# Minibinder edits against a ferredoxin subunit

The target was the bifunctional 3-phenylpropionate/cinnamic acid dioxygenase ferredoxin subunit from a Deltaproteobacteria bacterium.

Target sequence: MLIKACRTDQLKPGEALRLNMTPPVAVYRLNDGYYATEDTCTHAQASLAAGDIDLEECTVECPYHASLFDIRTGHVLSLPASRPLKTYPVKVVDNEVFVEVS

Starting binder sequence: MSKEERKKKRKKLLKKAKKKFPDVPDLILLTIVRRSVRYKNEEETDSYIEIMKQGKNIEEHKKLLEYIESLLN

Computed backbone of the complex, before any changes:
Amino acid sequence: MLIKACRTDQLKPGEALRLNMTPPVAVYRLNDGYYATEDTCTHAQASLAAGDIDLEECTVECPYHASLFDIRTGHVLSLPASRPLKTYPVKVVDNEVFVEVS
Amino acid sequence: MSKEERKKKRKKLLKKAKKKFPDVPDLILLTIVRRSVRYKNEEETDSYIEIMKQGKNIEEHKKLLEYIESLLN
């Protein structure tokens, strides 16, 4: 199932948005494309779409306790989070960004 | 300190720490370096406690933390 996230011009590199669904999903624009993960940090109830994105390292930092995640893989790069983020395929069709949820 | 200055300092410290402690996993190295440059107050102690409680390498993690702190003087 494809969920429309945004148009391509609505999200600049280094920005993210939160899809208000259950569970919520974060969509990120990096220099090489768009990516999606669970929005809720695996350590606490924090929105990763509100986190600090590093375009060079392709990481997002959780705003509460500074857990660091690889945006493209969902892997934990620094504690306190220990469980990786679920990732979702992203498709861009006619300047619209879609997240594939199953 | 600006965001770019923090990044440069973290990269420099990470390079030195990796050389000094080659057997420490990248997860632990990055956690300690990032906390040391960004968070030096007590409100962030939960993450340090979690790092220090990493089972069989507790003493090495303490040595790493001491090393990083010595470089931040």
């Amino acid at each position: 199932m494809l969920i429309k996230a945004c148009r391509t011009d609505q999200l600049k590199p280094g920005e993210a948005l939160r899809l208000n669904m259950t569970p919520p999903v974060a969509v990120y624009r990096l220099n090489d494309g768009y990516y999606a993960t669970e929005d809720t940090c695996t350590h606490a109830q924090a929105s990763l779409a509100a986190g600090d994105i590093d375009l060079e390292e392709c990481t997002v930092e959780c705003p509460y306790h500074a857990s660091l995640f690889d945006i493209r893989t969902g892997h934990v790069l620094s504690l306190p989070a220990s469980r990786p983020l679920k990732t979702y395929p992203v498709k861009v069709v006619d300047n619209e960004v879609f997240v594939e949820v199953s | 300190m600006s965001k770019e200055e923090r990044k440069k300092k973290r990269k420099k410290l990470l390079k030195k720490a990796k050389k000094k402690f080659p057997d420490v996993p990248d997860l632990i190295l990055l956690t300690i370096v990032r906390r040391s440059v960004r968070y030096k107050n007590e409100e962030e102690t939960d993450s340090y406690i979690e790092i220090m409680k990493q089972g069989k390498n507790i003493e090495e993690h303490k040595k790493l933390l001491e090393y990083i702190e010595s470089l931040l003087n």

All structures and effects described here were computationally predicted, not measured.

## Round 1: K7R

K7R left predicted binding unchanged, and the starting design remained the parent. Lys7, in the binder's first helix, had formed salt bridges with target Asp54 and Glu56, whereas arginine only grazed target Ile53 and Asp54. Keeping the positive charge may have compensated for the lost pairing.

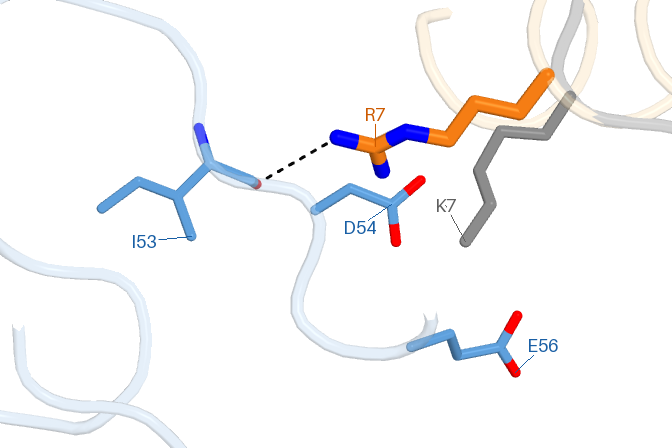
K7R near target Ile53, Asp54 and Glu56, with the old side chain gray, the new one orange and target residues blue. Each close-up shows one of several predicted models, with close polar atoms joined by dashes; some don't hold up in repeat predictions, and the text doesn't count them.

## Round 2: E50S

E50S ranked level with the parent and was not kept. Neither glutamate nor serine at this position in the binder's third helix made lasting contact with the target.

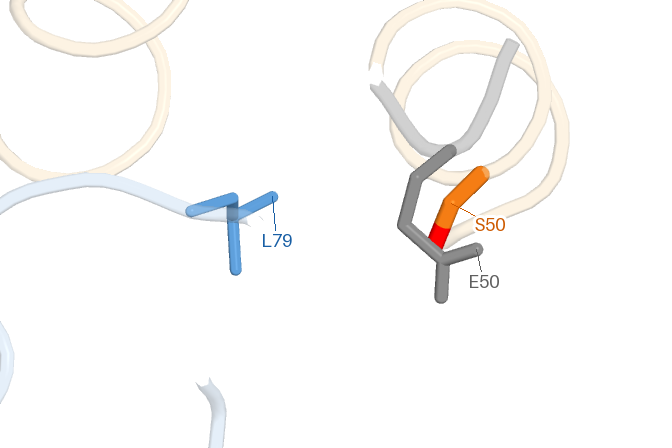
E50S with target Leu79.

## Round 3: L30V

L30V was expected to enhance affinity and became the parent. Leu30, in the binder's second helix, had rested against target Leu77, while the shorter valine only brushed target Leu68, Leu77 and Ser78. A smaller side chain may have let the helix sit more comfortably on this largely nonpolar patch, although the contacts alone did not explain the gain.

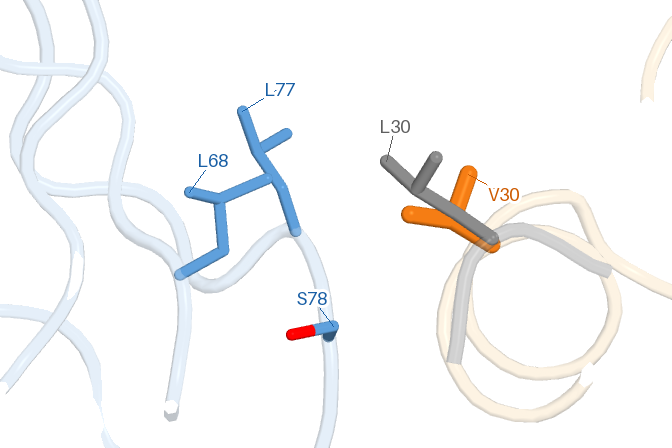
L30V with target Leu68, Leu77 and Ser78.

## Round 4: K7R

With Val30 in place, K7R made no difference to predicted binding and was set aside. Arginine kept the lysine's salt bridge to target Glu56 but not that to Asp54, and binder Arg35 gained a hydrogen bond to the target's His65 backbone. Either basic residue appeared adequate in this pose.

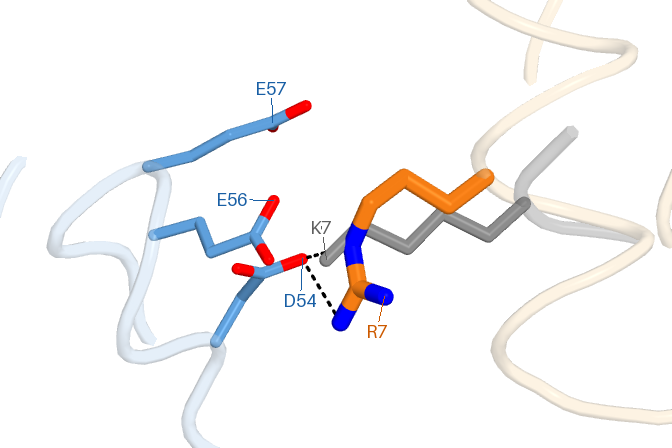
K7R with target Asp54, Glu56 and Glu57.

## Round 5: R38P

R38P was expected to reduce affinity, so the parent stood. Arg38, in the binder's second helix, had formed a salt bridge with target Glu61, and proline made no stable contact. Loss of the charge probably contributed, and proline may also have disturbed the helix. A gained hydrogen bond from binder Arg35 to the target's His65 backbone did not compensate.

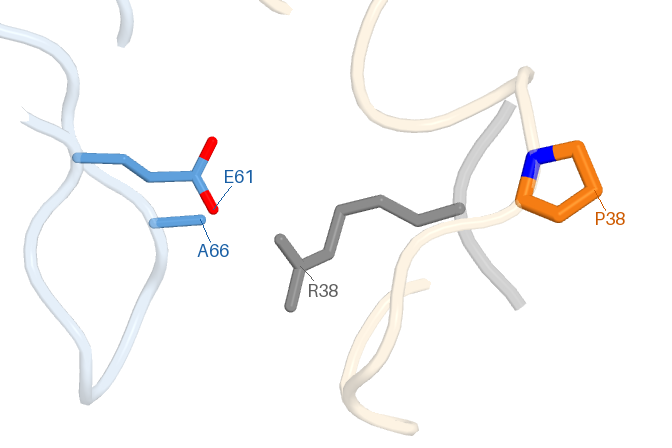
R38P with target Glu61 and Ala66.

## Round 6: K7Y

K7Y ranked worse and was discarded. Tyrosine lost the lysine's salt bridges to target Asp54 and Glu56 and found no replacement, although binder Arg35 again reached the target's His65 backbone. Since arginine had been tolerated here, the result suggested that this acidic surface favored a positive charge.

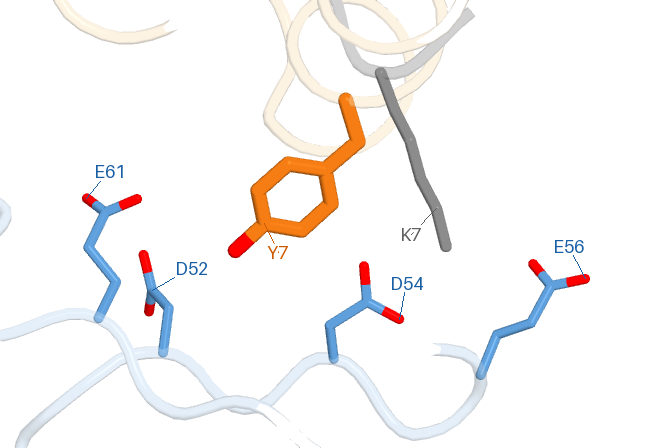
K7Y with target Asp52, Asp54, Glu56 and Glu61.

## Round 7: R34Y

R34Y improved predicted binding and was carried forward. Arg34, in the binder's second helix, had paired with target Glu61 and lain against Leu68. Tyrosine retained only the Leu68 packing, and the pose shifted. Binder Arg6 and Arg10 now formed salt bridges with target Asp52 and Glu61, respectively, and binder Lys7 rested on Asp54, while binder Ile51 left target Leu79. The aromatic ring may have suited the leucine better while freeing Glu61 for another partner.

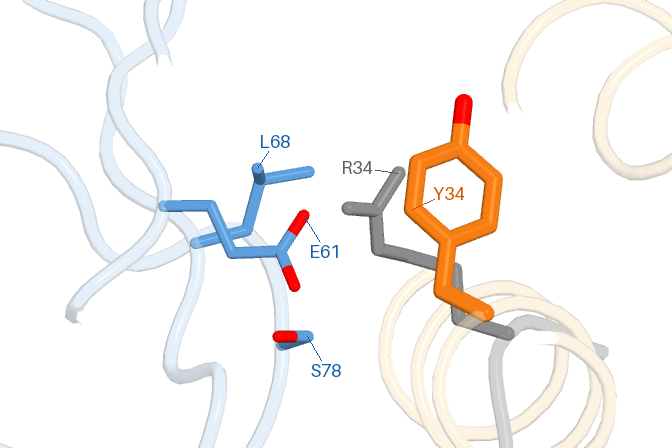
R34Y with target Glu61, Leu68 and Ser78.

## Round 8: R38Y

R38Y was expected to be a weaker binder and was dropped. In the parent, binder Arg38 paired with target Glu61, hydrogen-bonded to the backbone of Cys62 and Pro63, and lay against Ala66. Tyrosine merely skimmed Glu61, and new packing of binder Lys11 on target Glu57 did not offset this. As with proline, losing arginine's charge and hydrogen-bond donors was the likely cost.

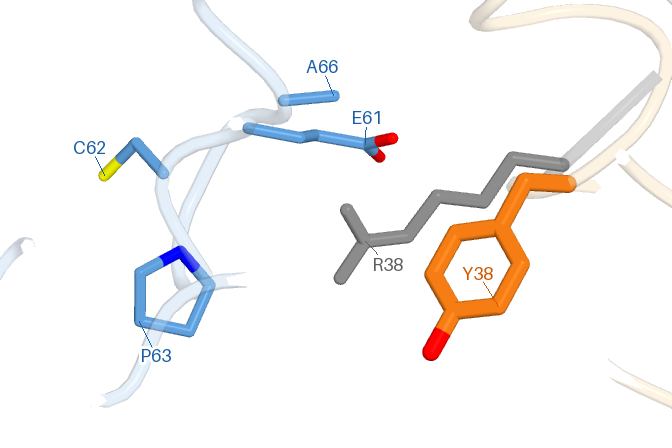
R38Y with target Glu61, Cys62, Pro63 and Ala66.

## Round 9: R6F

R6F sharply reduced predicted binding and was not retained. Arg6, in the binder's first helix, had formed a salt bridge with target Asp52, whereas phenylalanine had no lasting partner. Binder Lys7 took over Asp52 and binder Ile51 returned to target Leu79, so the contacts only partly explained the drop. A nonpolar ring was probably a poor match for the acidic surroundings.

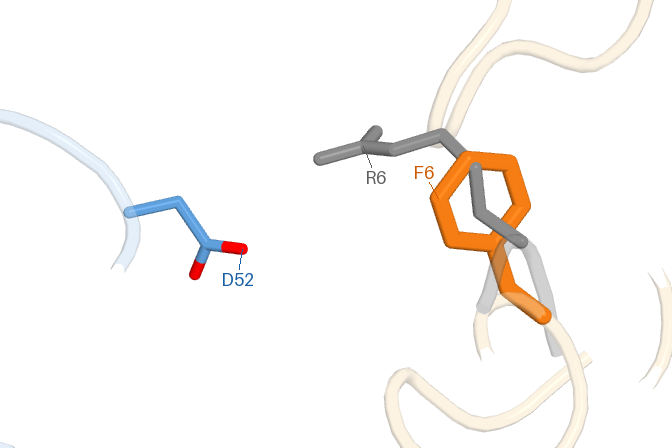
R6F with target Asp52.

## Round 10: K7R

In the Tyr34 background, K7R was expected to enhance affinity and became the parent. Binder Lys7 had only packed against target Asp54. Arginine preserved that contact and added a salt bridge to Asp52 and a hydrogen bond to the Ile53 backbone. The shifted pose had apparently brought these strand residues within reach of its guanidinium group, which could explain why the same edit had been neutral earlier.

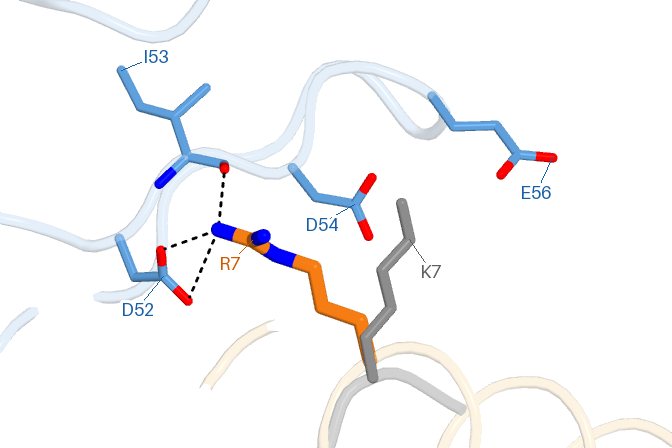
K7R with target Asp52, Ile53, Asp54 and Glu56.

## Round 11: R35Y

R35Y ranked far worse, leaving the parent in place. Arg35, in the binder's second helix, had donated a hydrogen bond to the target's His65 backbone, while tyrosine only grazed His65 and Ala66. Binder Arg38 gained packing on target Pro63 and binder Tyr39 a hydrogen bond to the target's Tyr64 backbone, without rescuing the design. This loop seemed to need a long, flexible donor.

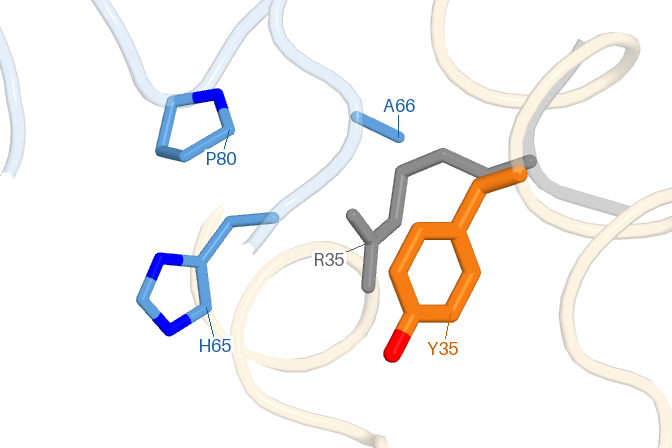
R35Y with target His65, Ala66 and Pro80.

## Round 12: L65A

L65A was expected to be a much weaker binder and was rejected. Neither leucine nor alanine at this position in the binder's fourth helix consistently touched the target, so direct contacts offered no explanation. The leucine may have supported the binder's own helical packing.

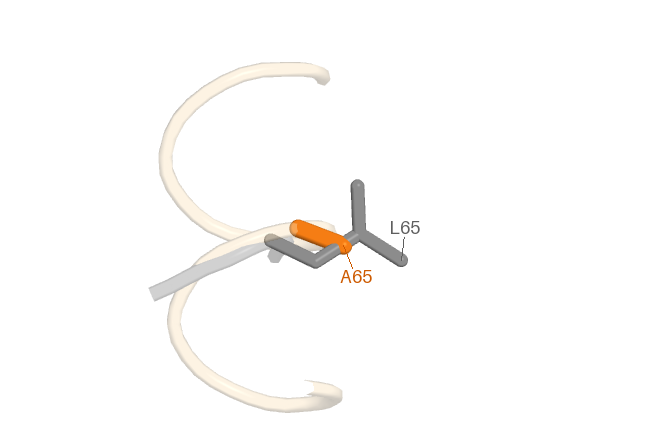
L65A, with no target residue close enough to be drawn.

## Round 13: K11S

K11S reduced predicted binding and was not adopted. Lys11, in the binder's first helix, had formed salt bridges with target Asp54 and Glu56 and lain against Glu57. Serine, short and uncharged, engaged none of them, which probably accounted for the loss despite new packing of binder Arg38 on target Glu61.

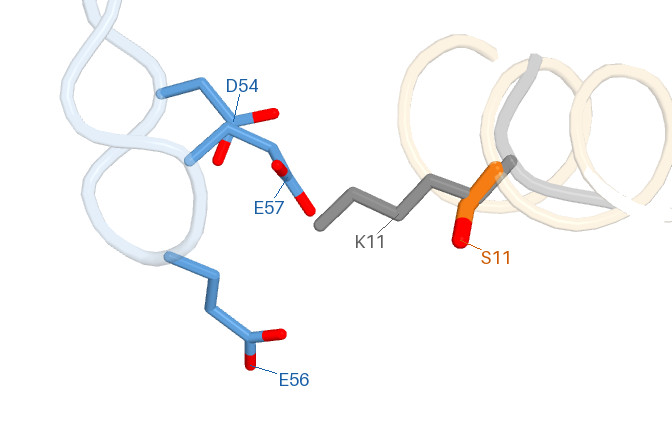
K11S with target Asp54, Glu56 and Glu57.

## Round 14: K9L

K9L ranked better and became the parent. Neither residue at this first-helix position made sustained contact with the target. Elsewhere, binder Arg7 and Arg10 gained salt bridges to target Asp54, and binder Ile58 settled against target Ser82. Binder Arg6 and Arg10 lost their respective pairings with target Asp52 and Glu61. The benefit was presumably indirect, perhaps because leucine steadied a helix crowded with positive charges.

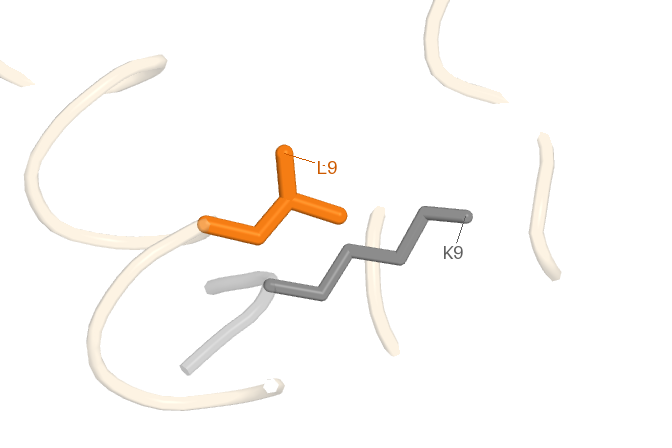
K9L, with no target residue near enough to be shown.

## Round 15: Y34R

The reversion Y34R greatly reduced predicted binding, so Tyr34 stayed. Arginine kept the packing on target Leu68 and restored the Glu61 salt bridge, and binder Ile51 met target Leu79 and Pro80. However, binder Arg35 lost its hydrogen bond to the Leu79 backbone, and binder Ile58 left target Leu79 and Ser82. Together with round 7, this suggested that tyrosine supported an overall arrangement worth more than the local salt bridge.

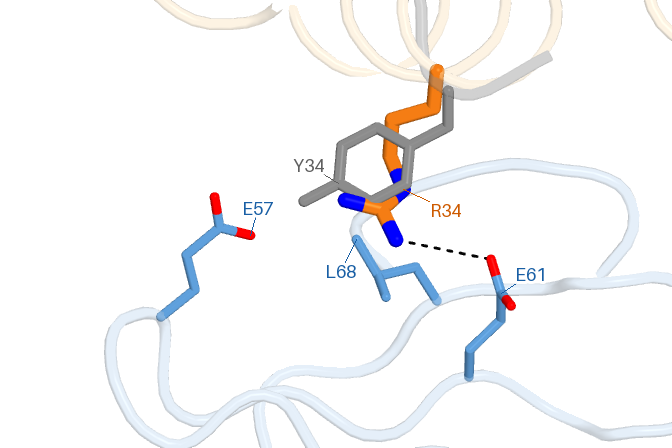
Y34R with target Glu57, Glu61 and Leu68.

## Round 16: L65A

L65A was expected to reduce affinity and was not kept. In this parent, binder Leu65 packed against target Leu79 and Pro80; alanine lost that contact and the pose shifted. Binder Lys3 and Arg6 gained contacts with target Asp52. Binder Arg7 replaced Lys3 at the target's Ile53 backbone but lost its Asp54 salt bridge and Glu56 packing. Given round 12, leucine may have served the binder's fold as well as covering this nonpolar loop.

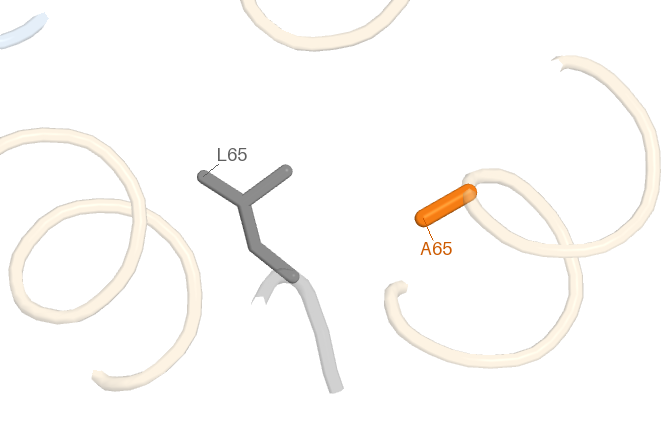
L65A, with the old binder laid onto the new pose and no target residue close enough to be drawn.

## Final design and target preferences

The best design, from round 14, combined K7R, K9L, L30V and R34Y. It ranked far better than the starting binder, and its interface was predicted with confidence.

Final binder sequence: MSKEERRKLRKKLLKKAKKKFPDVPDLILVTIVYRSVRYKNEEETDSYIEIMKQGKNIEEHKKLLEYIESLLN

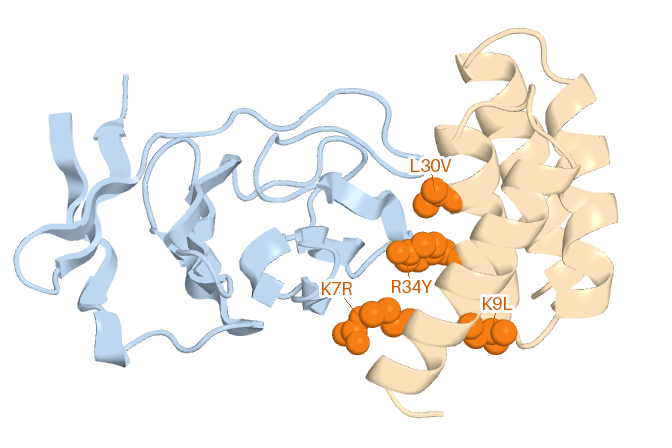
The final complex, with the target pale blue, the binder pale orange and side chains that differ from the start as orange spheres.

The predictions favored long, basic side chains against the target's acidic surface. Binder Lys3 paired with target Asp52, Arg7 with Asp54 and Glu56, Arg10 with Asp54, Lys11 with Glu56 and Glu57, and Arg38 with Glu61. Hydrogen-bond donors also featured, with binder Lys3 reaching the target backbone at Ile53, Thr31 at Leu79, and Arg35 at His65 and Leu79, while binder Lys62 bonded to target Ser82.

Against the target's nonpolar surface, the preferred design placed Tyr34 on Leu68, Leu27 along Val76 to Leu79, Ile58 on Leu79 and Ser82, and Leu65 on Leu79 and Pro80. The predictions also favored the smaller valine at binder position 30 and leucine at position 9, away from the target. They disfavored aromatic residues at binder positions 6, 7, 35 and 38, proline at 38, shortening Lys11 or Leu65, and arginine at 34, even though it offered a salt bridge.